The starting design is a helical minibinder of 89 residues that sits against guanylate kinase, the enzyme that phosphorylates GMP. Its third helix supplies much of the interface, helped by the following loop and the first and fourth helices.

Target sequence: MTTGGHGTDGVERRGLMFVLSSPSGAGKTTLSRLLIERMPGLRMSVSATTRPMRPGEVDGRDYLFVDKPRFEAMVRDDELLEWATVFDNRYGTPRAPVEAALSAGQDVLFDIDWQGTQQLREKARADVVSVFILPPSAGDLEKRLHSRAQDSDEVIRKRMSRASHEMSHWAEYDYIVINHDVDEAFAEVQSILKAERLKRERRIGLVGFVRGLQGQLQG

Starting design: DLEKFFKKFYKKFEALANKYYDDDEKLAKEAAKLGKEFGLDKNKDLFESLAVYFFELFSALLSRGGDPAFKKMAKAFAKFYKNFKKENQ

Backbone model:
Amino acid sequence: MTTGGHGTDGVERRGLMFVLSSPSGAGKTTLSRLLIERMPGLRMSVSATTRPMRPGEVDGRDYLFVDKPRFEAMVRDDELLEWATVFDNRYGTPRAPVEAALSAGQDVLFDIDWQGTQQLREKARADVVSVFILPPSAGDLEKRLHSRAQDSDEVIRKRMSRASHEMSHWAEYDYIVINHDVDEAFAEVQSILKAERLKRERRIGLVGFVRGLQGQLQG
Amino acid sequence: DLEKFFKKFYKKFEALANKYYDDDEKLAKEAAKLGKEFGLDKNKDLFESLAVYFFELFSALLSRGGDPAFKKMAKAFAKFYKNFKKENQ
């Protein structure tokens, strides 16, 4: 039960937008899953999409399913924090549900690339905490790509080239985590989130808490 | 051109993946048939170029938090690629 955005110490805080990006094969999907499974008060962002809803999906839970004219209106009216066209479909993050979560003291996880991260920072810089996940070496990345897909040398080469381009944006991120071991990388990402939750600017209940303490000492 | 060829294959592969969502064996058989229909068994360079196109496409699609619809299709394509390469080398 979420109660007024209080942390474990009862001091109200505003939630943050926790963004993970990485080149393919660096372990972002695993780290995102672990974060959602193990970190209380963190939830995955729910995107709007123009792709049709499939059997078994629930509108508003899996995605906000909208048609293309509605999506275009959302872009025009600045209702999206970030968006992209992916093949024949559009995906974007609605601003209002994210603001509602942050105001309730819930953090929101964004599993997006550097382009989406740039959009979030431009529209909500104060709320964004961004983490870029790097592989420990080119050799390790190549091994991970080979073991996952059993791809040809040409396919691996193209994936390595794409990974190199994605990595060129590393310096745009607040934090860099090198994934030598998934458990150690998770501990580092978890530490970042915990530390960022403690920042004074997010802990909006501190003024009242301190004033209360001062009153106790005076009386 | 080559991109139109790949998009045509993608749309047909997507249709198969949707139609046989819960039947992995049937999907595998129909995907192999589609690969032969497109001549991928007779042109190794074309087959590998298509694989690069699809893996790049899935990387882009999955960068958005891994839409489950595309995760399943990416797995189906990876299985198709592995089996088709083995059977037609």
């Amino acid at each position: 039960m979420t109660t007024g955005g209080h942390g474990t110490d009862g001091v109200e805080r505003r939630g943050l937008m926790f963004v993970l990006s990485s080149p393919s094969g660096a372990g972002k999907t695993t780290l995102s899953r672990l974060l959602i499974e193990r970190m209380p008060g963190l939830r995955m962002s729910v995107s709007a999409t123009t792709r049709p809803m499939r059997p078994g999906e629930v509108d508003g839970r899996d995605y906000l399913f909208v048609d293309k004219p509605r999506f275009e209106a959302m872009v025009r009216d600045d209702e999206l924090l970030e968006w992209a066209t992916v093949f024949d479909n559009r995906y974007g993050t609605p601003r209002a549900p994210v603001e509602a979560a942050l105001s309730a003291g819930q953090d929101v996880l964004f599993d997006i690339d550097w382009q989406g991260t740039q959009q979030l920072r431009e529209k909500a810089r104060a709320d964004v905490v961004s983490v870029f996940i790097l592989p420990p070496s080119a050799g390790d990345l190549e091994k991970r790509l080979h073991s996952r897909a059993q791809d040809s040398d040409e396919v691996i080469r193209k994936r390595m080239s794409r990974a190199s381009h994605e990595m060129s944006h590393w310096a745009e991120y607040d934090y860099i985590v090198i994934n030598h071991d998934v458990d150690e990388a998770f501990a580092e990402v978890q530490s970042i989130l915990k530390a960022e939750r403690l920042k004074r600017e997010r802990r909006i209940g501190l003024v009242g808490f301190v004033r209360g303490l001062q009153g106790q000492l005076q009386g | 051109d080559l991109e139109k060829f790949f998009k045509k294959f993608y749309k047909k592969f997507e249709a198969l993946a949707n139609k046989y969502y819960d039947d992995d064996e049937k999907l595998a058989k129909e995907a192999a048939k589609l690969g032969k229909e497109f001549g991928l068994d007779k042109n190794k360079d074309l087959f590998e170029s298509l694989a690069v196109y699809f893996f790049e496409l899935f990387s882009a699609l999955l960068s958005r938090g891994g839409d489950p619809a595309f995760k399943k299709m990416a797995k189906a394509f990876a299985k198709f690629y592995k089996n088709f390469k083995k059977e037609n080398q």

Along that third helix, the binder's Val52 and Phe55 rest on target Val155, while its Leu57 and Leu61 meet target Phe87 and Val86. Farther on, binder Arg64 pairs with target Glu82, and binder Asp67 with target Arg51.

All structures and outcomes here are computed rather than measured, with changes in binding reflecting how a structure prediction model rates each interface. Each variant is compared with the parent sequence, the best design up to that point.

## Variant 1: Three aromatic side chains

The binder takes tryptophan in place of Val52, tryptophan in place of Arg64 and phenylalanine in place of Asp67. The valine touches target Glu154, Val155 and Lys158, and the other two form salt bridges with target Glu82 and Arg51.

This variant scores below the parent sequence. The model cannot place it reliably, so its contacts are unknown, though added bulk and lost charge pairing are both plausible causes.

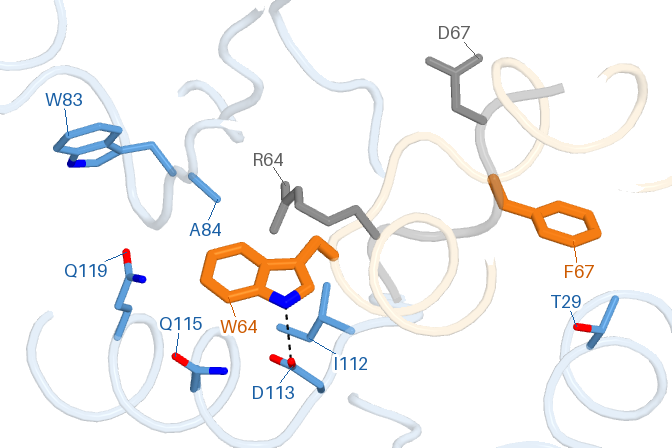
Tryptophan in place of Arg64 and phenylalanine in place of Asp67 near target Trp83, Ile112 and Asp113, with old side chains gray, new ones orange and target residues blue. Here and below, any dashes link polar atoms that lie close in one sampled model; some don't hold up in repeat predictions, and the text doesn't count them.

## Variant 2: Positions 55 and 70

Next come aspartate in place of Phe55 and isoleucine in place of Phe70. The first ring lies against target Val155, the second against target Arg51 and Tyr91.

Together they are predicted to stabilize the complex greatly, and both are carried forward. Binder Asp55 still touches target Val155 and adds salt bridges to target Arg159 and Arg162, while the isoleucine retains only the contact with target Arg51. An acid probably suits the arginines near position 55 better than a nonpolar ring does, but neither mutation is tested alone.

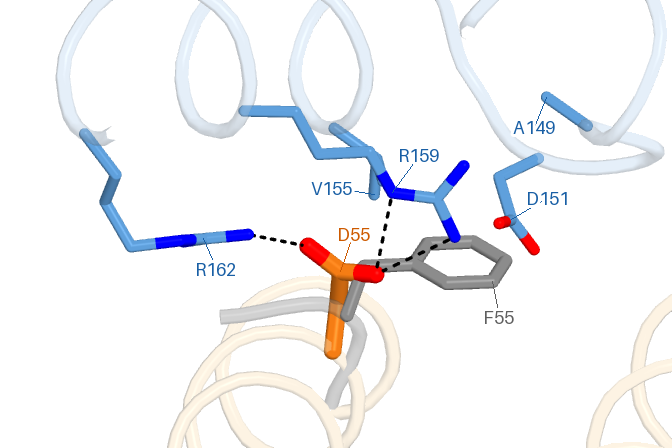
Aspartate in place of Phe55, beside target Val155, Arg159 and Arg162.

## Variant 3: Position 61

This variant has valine in place of Leu61, which nestles against target Val86 and Tyr91.

It scores above the parent sequence and takes over that role. The valine touches only target Tyr91. A shorter side chain may let the helix settle more comfortably, although no new contact explains the gain.

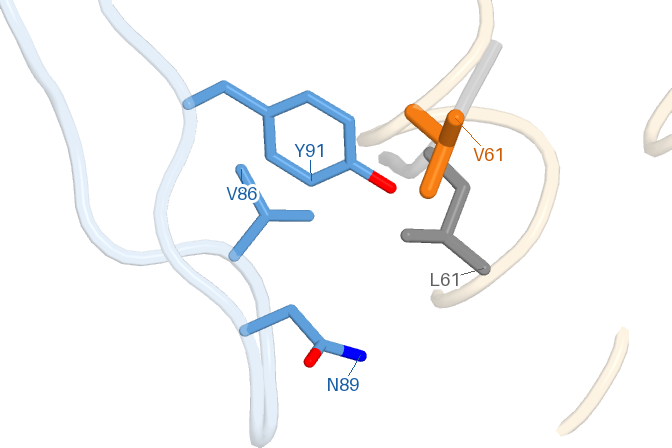
Valine in place of Leu61, with target Val86, Asn89 and Tyr91.

## Variant 4: An amide at 14

On the first helix, the binder gets glutamine in place of Glu14, a residue that only grazes target Arg54.

The result falls far below the parent sequence. Glutamine finds no lasting partner, and binder Ala69 and Ile70 lose touch with target Glu57 and Arg51. Since the two side chains are similar in size, the negative charge probably matters more than its light contact suggests.

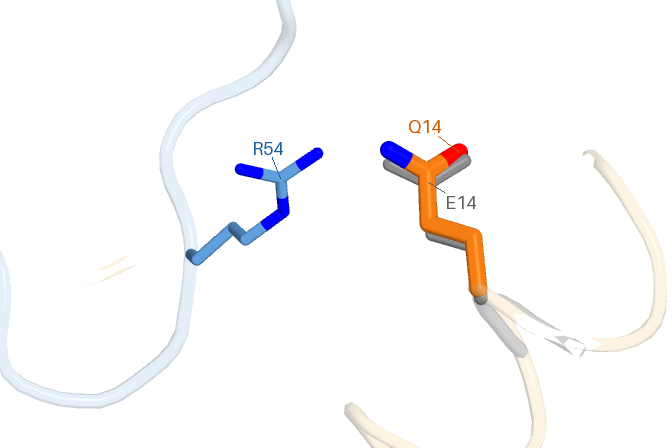
Glutamine in place of Glu14, near target Arg54.

## Variant 5: Positions 46, 70 and 73

Here the mutations are glutamine in place of Leu46, aspartate in place of Ile70 and phenylalanine in place of Met73. The leucine has no consistent target contact, the isoleucine leans on target Arg51, and the methionine on target Arg54.

The trio is predicted to stabilize the complex, and all three join the parent sequence. Binder Asp70 forms salt bridges with both arginines and a hydrogen bond with target Tyr63. The phenylalanine rests on target Arg54, and the glutamine stays out of the interface. The new charge pairing is an appealing explanation, though this variant cannot separate the contributions.

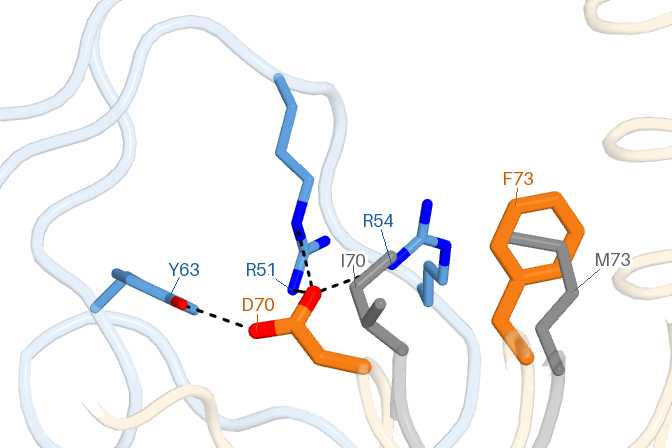
Aspartate in place of Ile70 and phenylalanine in place of Met73, with target Arg51, Arg54 and Tyr63.

## Variant 6: Positions 55 and 81

This variant combines alanine in place of Asp55 with phenylalanine in place of Tyr81. The aspartate touches target Val155 and pairs with target Arg159, while the tyrosine lies along target Gln150, Asp151 and Ser152.

It scores below the parent sequence. Both replacements make only glancing contact, and the salt bridge disappears. Losing the acid, the tyrosine's hydroxyl or both could be responsible.

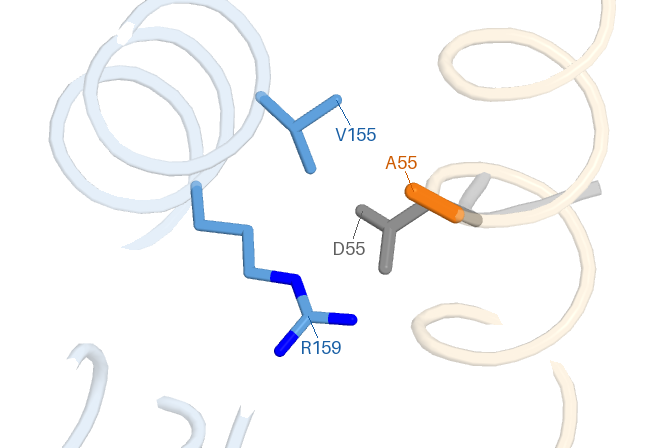
Alanine in place of Asp55, facing target Val155 and Arg159.

## Variant 7: Position 59

The sole mutation is alanine in place of Ser59, which brushes target Arg162.

Predicted stability is essentially unchanged, and serine stays. Alanine sits against the same arginine, so the hydroxyl seems dispensable. A hydrogen bond from binder Tyr10 to target Arg54 also vanishes without evident cost.

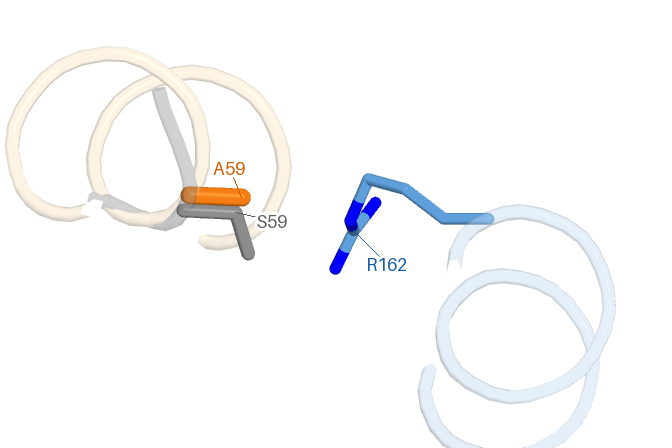
Alanine in place of Ser59, next to target Arg162.

## Variant 8: Positions 18, 59 and 61

The binder now carries tyrosine in place of Asn18, glutamine in place of Ser59 and alanine in place of Val61. The original residues touch target Pro55, Arg162 (faintly) and Tyr91, respectively.

These mutations are predicted to destabilize the complex sharply. The tyrosine covers target Arg54 and Pro55, the glutamine makes only slight contacts, and the alanine still reaches target Tyr91. Elsewhere, a backbone hydrogen bond between binder Ser63 and target Lys28 is among the losses, suggesting that the binder sits differently.

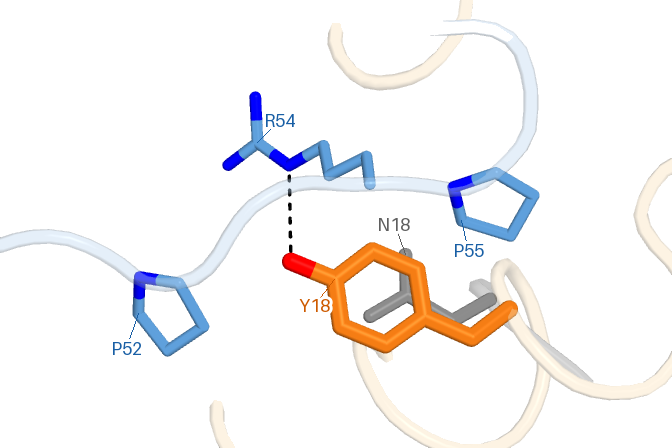
Tyrosine in place of Asn18, with target Pro52, Arg54 and Pro55.

## Variant 9: Along the third helix

This helix receives proline in place of Asp55, glutamate in place of Ala60 and glutamine in place of Arg64. The aspartate and arginine pair with target Arg159 and Glu82, and the alanine touches target Val86.

The variant scores far below the parent sequence, with no dependable bound arrangement. Proline can disrupt a helix, glutamate may fit poorly against a nonpolar valine, and the partners for both salt bridges are gone. Any of these could contribute.

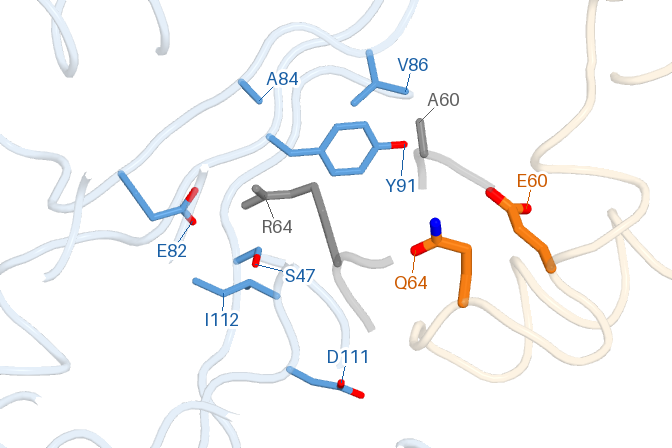
Glutamine in place of Arg64 and glutamate in place of Ala60, overlaid on the parent's pose near target Glu82, Val86 and Tyr91.

## Variant 10: An amide at 70

This time there is asparagine in place of Asp70, the acid that bridges target Arg51 and Arg54 and hydrogen bonds to target Tyr63.

A large destabilization is predicted. Asparagine manages only a hydrogen bond to target Arg54. Because the shape hardly changes, this single mutation is good evidence that the model favors negative charge here.

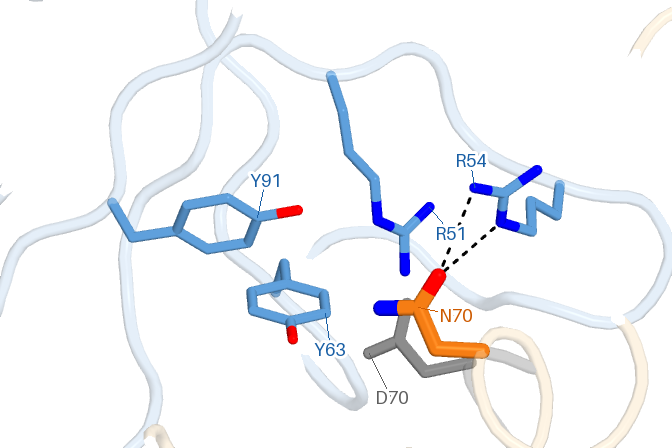
Asparagine in place of Asp70, among target Arg51, Arg54 and Tyr63.

## Variant 11: Two alanines

The mutations are lysine in place of Ala51, which just reaches target Val155, and serine in place of Ala69, which lies against target Arg54 and Glu57.

The pair lands far below the parent sequence. Serine hydrogen bonds to target Arg54, and lysine pairs with target Asp151 but also approaches the positive target Arg159. Repulsion there may outweigh the new bonds, though the serine could share the blame.

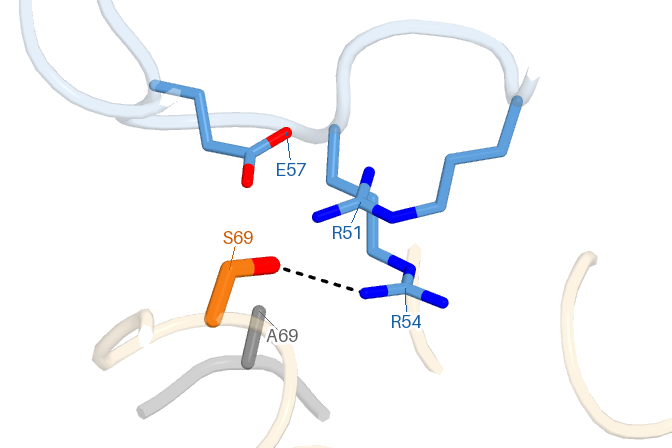
Serine in place of Ala69, with target Arg51, Arg54 and Glu57.

## Variant 12: Position 85

Near the binder's C-terminus comes arginine in place of Lys85, which skims target Asp151.

The variant scores about level with the parent sequence, so lysine remains. Arginine makes the same marginal contact, suggesting that either positive residue serves at this edge.

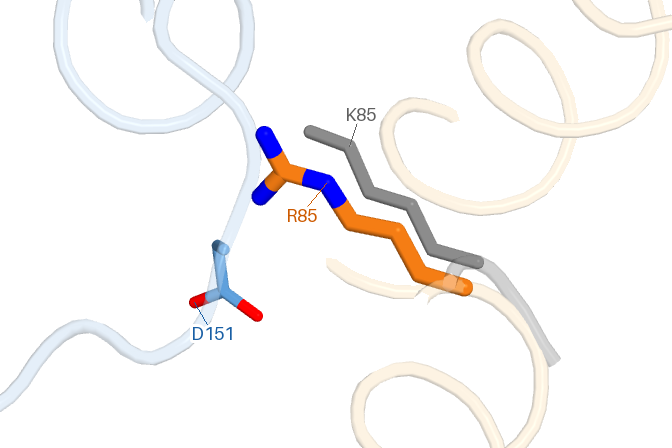
Arginine in place of Lys85, near target Asp151.

## Variant 13: Two aspartates

This variant tries glutamine in place of Asp55 and glutamate in place of Asp70. The first aspartate pairs with target Arg159, the second with target Arg51 and Arg54.

The combination is predicted to destabilize the complex severely. Glutamine still touches target Val155 and Arg159 but cannot form a salt bridge. Glutamate holds target Arg51 while losing target Arg54 and Tyr63. Charge at 55 and length at 70 may therefore both matter.

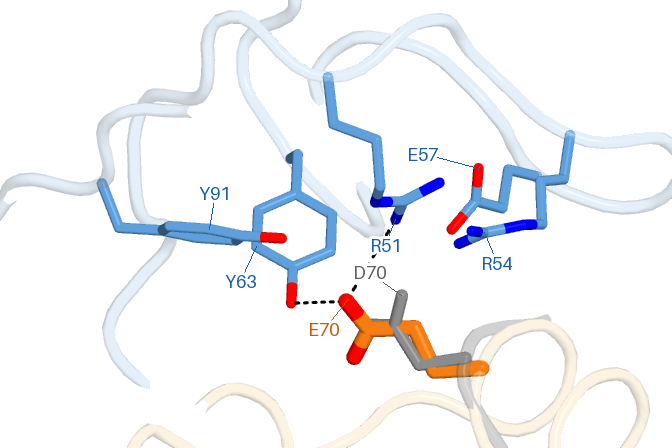
Glutamate in place of Asp70, with target Arg51, Arg54, Glu57 and Tyr63.

## Variant 14: A ring at 14

The binder has tyrosine in place of Glu14, which in the current parent sequence forms a salt bridge with target Arg54.

This mutation scores far below the parent sequence. Tyrosine is well connected, lying on target Arg54 and hydrogen bonding to target Arg51 and the backbone of target Pro52. Like glutamine before it, however, it removes the negative charge, and those contacts apparently cannot compensate.

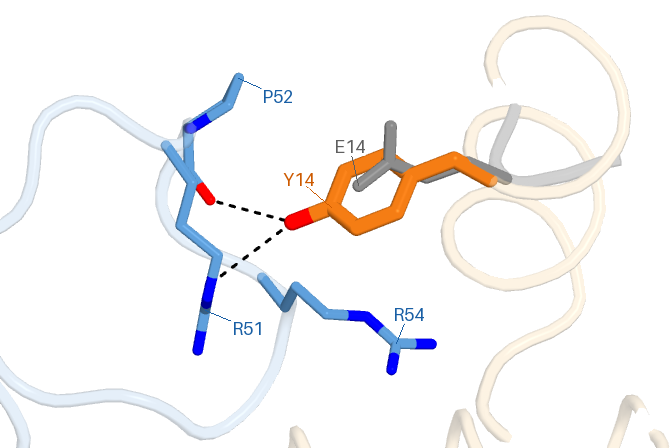
Tyrosine in place of Glu14, beside target Arg51, Pro52 and Arg54.

## Variant 15: Positions 56, 61 and 69

Here the binder takes lysine in place of Glu56, alanine in place of Val61 and isoleucine in place of Ala69. The glutamate lightly contacts target Phe87, Lys158 and Arg162, the valine meets target Tyr91, and the original alanine meets target Arg54 and Glu57.

The model predicts a much less stable complex. Lysine grazes target Arg162, the new alanine trades its packing for a backbone hydrogen bond to target Tyr63, and isoleucine extends to target Gly56. Positive charge near an arginine, lost packing or crowding could each play a part.

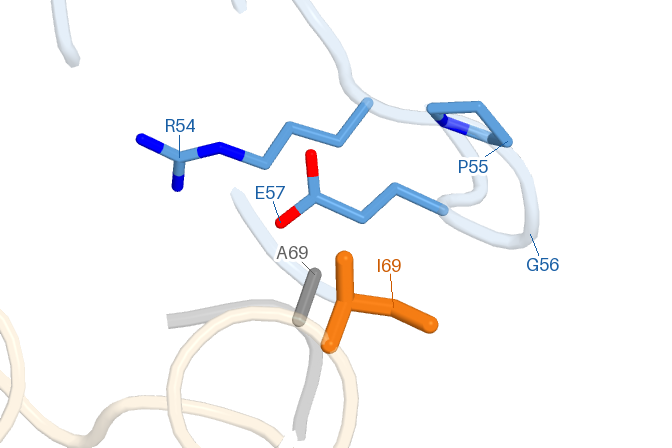
Isoleucine in place of Ala69, along target Arg54, Pro55, Gly56 and Glu57.

## Variant 16: Positions 59, 67 and 69

This set comprises aspartate in place of Ser59, serine in place of Asp67 and glycine in place of Ala69. Binder Ser59 brushes target Arg162, and binder Ala69 touches target Arg54 and Glu57. Binder Asp67 pairs with target Arg51 but lies near the acidic target Glu57 and Asp62.

The score hardly moves, and the parent sequence is retained. The new aspartate pairs with target Arg162 but nears target Glu166, serine hydrogen bonds to target Arg51 and Glu57, and glycine makes little contact. Gains and losses may cancel, since an acid at either 59 or 67 meets both attraction and repulsion.

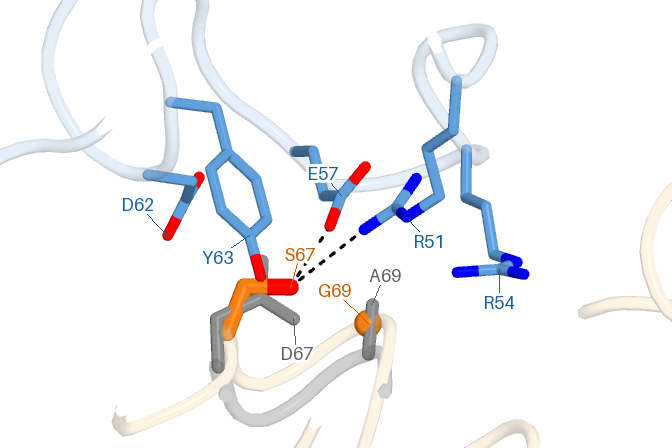
Serine in place of Asp67 and glycine in place of Ala69, with target Arg51, Arg54, Glu57 and Asp62.

## Variant 17: Positions 57, 64 and 85

The mutations are methionine in place of Leu57, histidine in place of Arg64 and histidine in place of Lys85. The leucine rests on target Phe87, the arginine engages target Glu82 and Tyr91, and the lysine skims target Asp151.

This variant scores below the parent sequence. Methionine preserves the leucine's contact, while binder His85 has no regular partner. Binder His64 stays on target Tyr91 but loses the salt bridge to target Glu82, a plausible cause that is not tested alone.

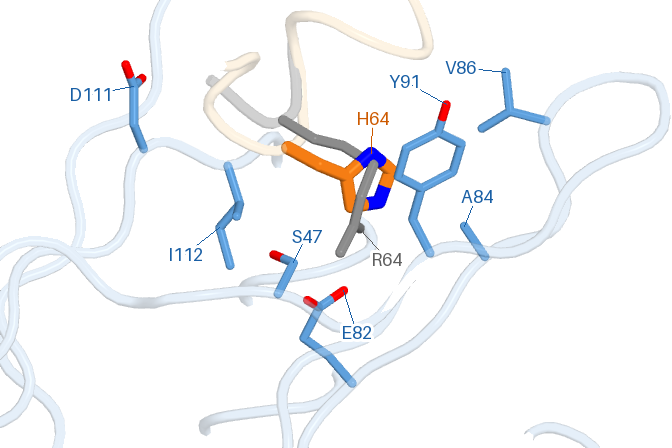
Histidine in place of Arg64, near target Glu82, Val86 and Tyr91.

## What this target wants

The best design is variant 5, which scores far above the start. It carries Gln46, Asp55, Val61, Asp70 and Phe73.

Final design: DLEKFFKKFYKKFEALANKYYDDDEKLAKEAAKLGKEFGLDKNKDQFESLAVYFDELFSAVLSRGGDPADKKFAKAFAKFYKNFKKENQ

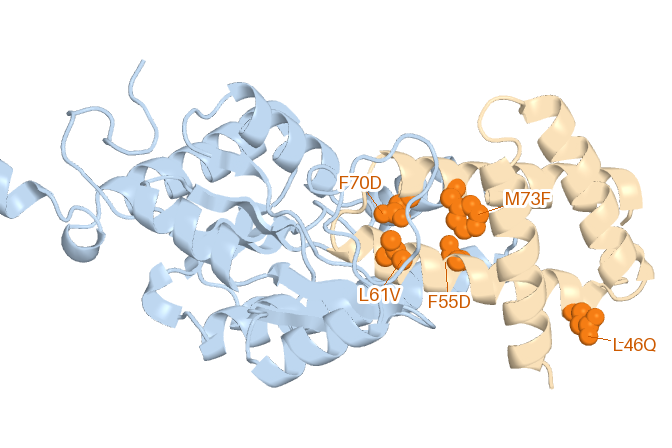
The whole final complex, with the target pale blue, the binder pale orange and side chains that differ from the start as orange spheres.

Above all, the predictions favor acids facing the target's arginines. Single mutations give the clearest support to binder Glu14, beside target Arg54, and binder Asp70, which engages target Arg51, Arg54 and Tyr63. Binder Asp55 opposite target Arg159 also appears favored, as does the reversed pairing of binder Arg64 with target Glu82, although both positions only change alongside others.

Around these charges, the predictions favor modest nonpolar side chains on the binder: valine over leucine at 61, against target Tyr91, and more tentatively alanine at 51, 60 and 69. In the best design, binder Leu57, Phe73 and Tyr81 add packing against target Phe87, Arg54 and the loop around target Asp151. Binder positions 59 and 85 tolerate conservative changes.

The predictions argue against neutralizing the acids at 14 and 70, even in exchange for extra hydrogen bonds. With less certainty, they also disfavor removing the charge at 55 or 64, lengthening the acid at 70, shrinking 61 to alanine, and placing lysine near target Arg159 or Arg162.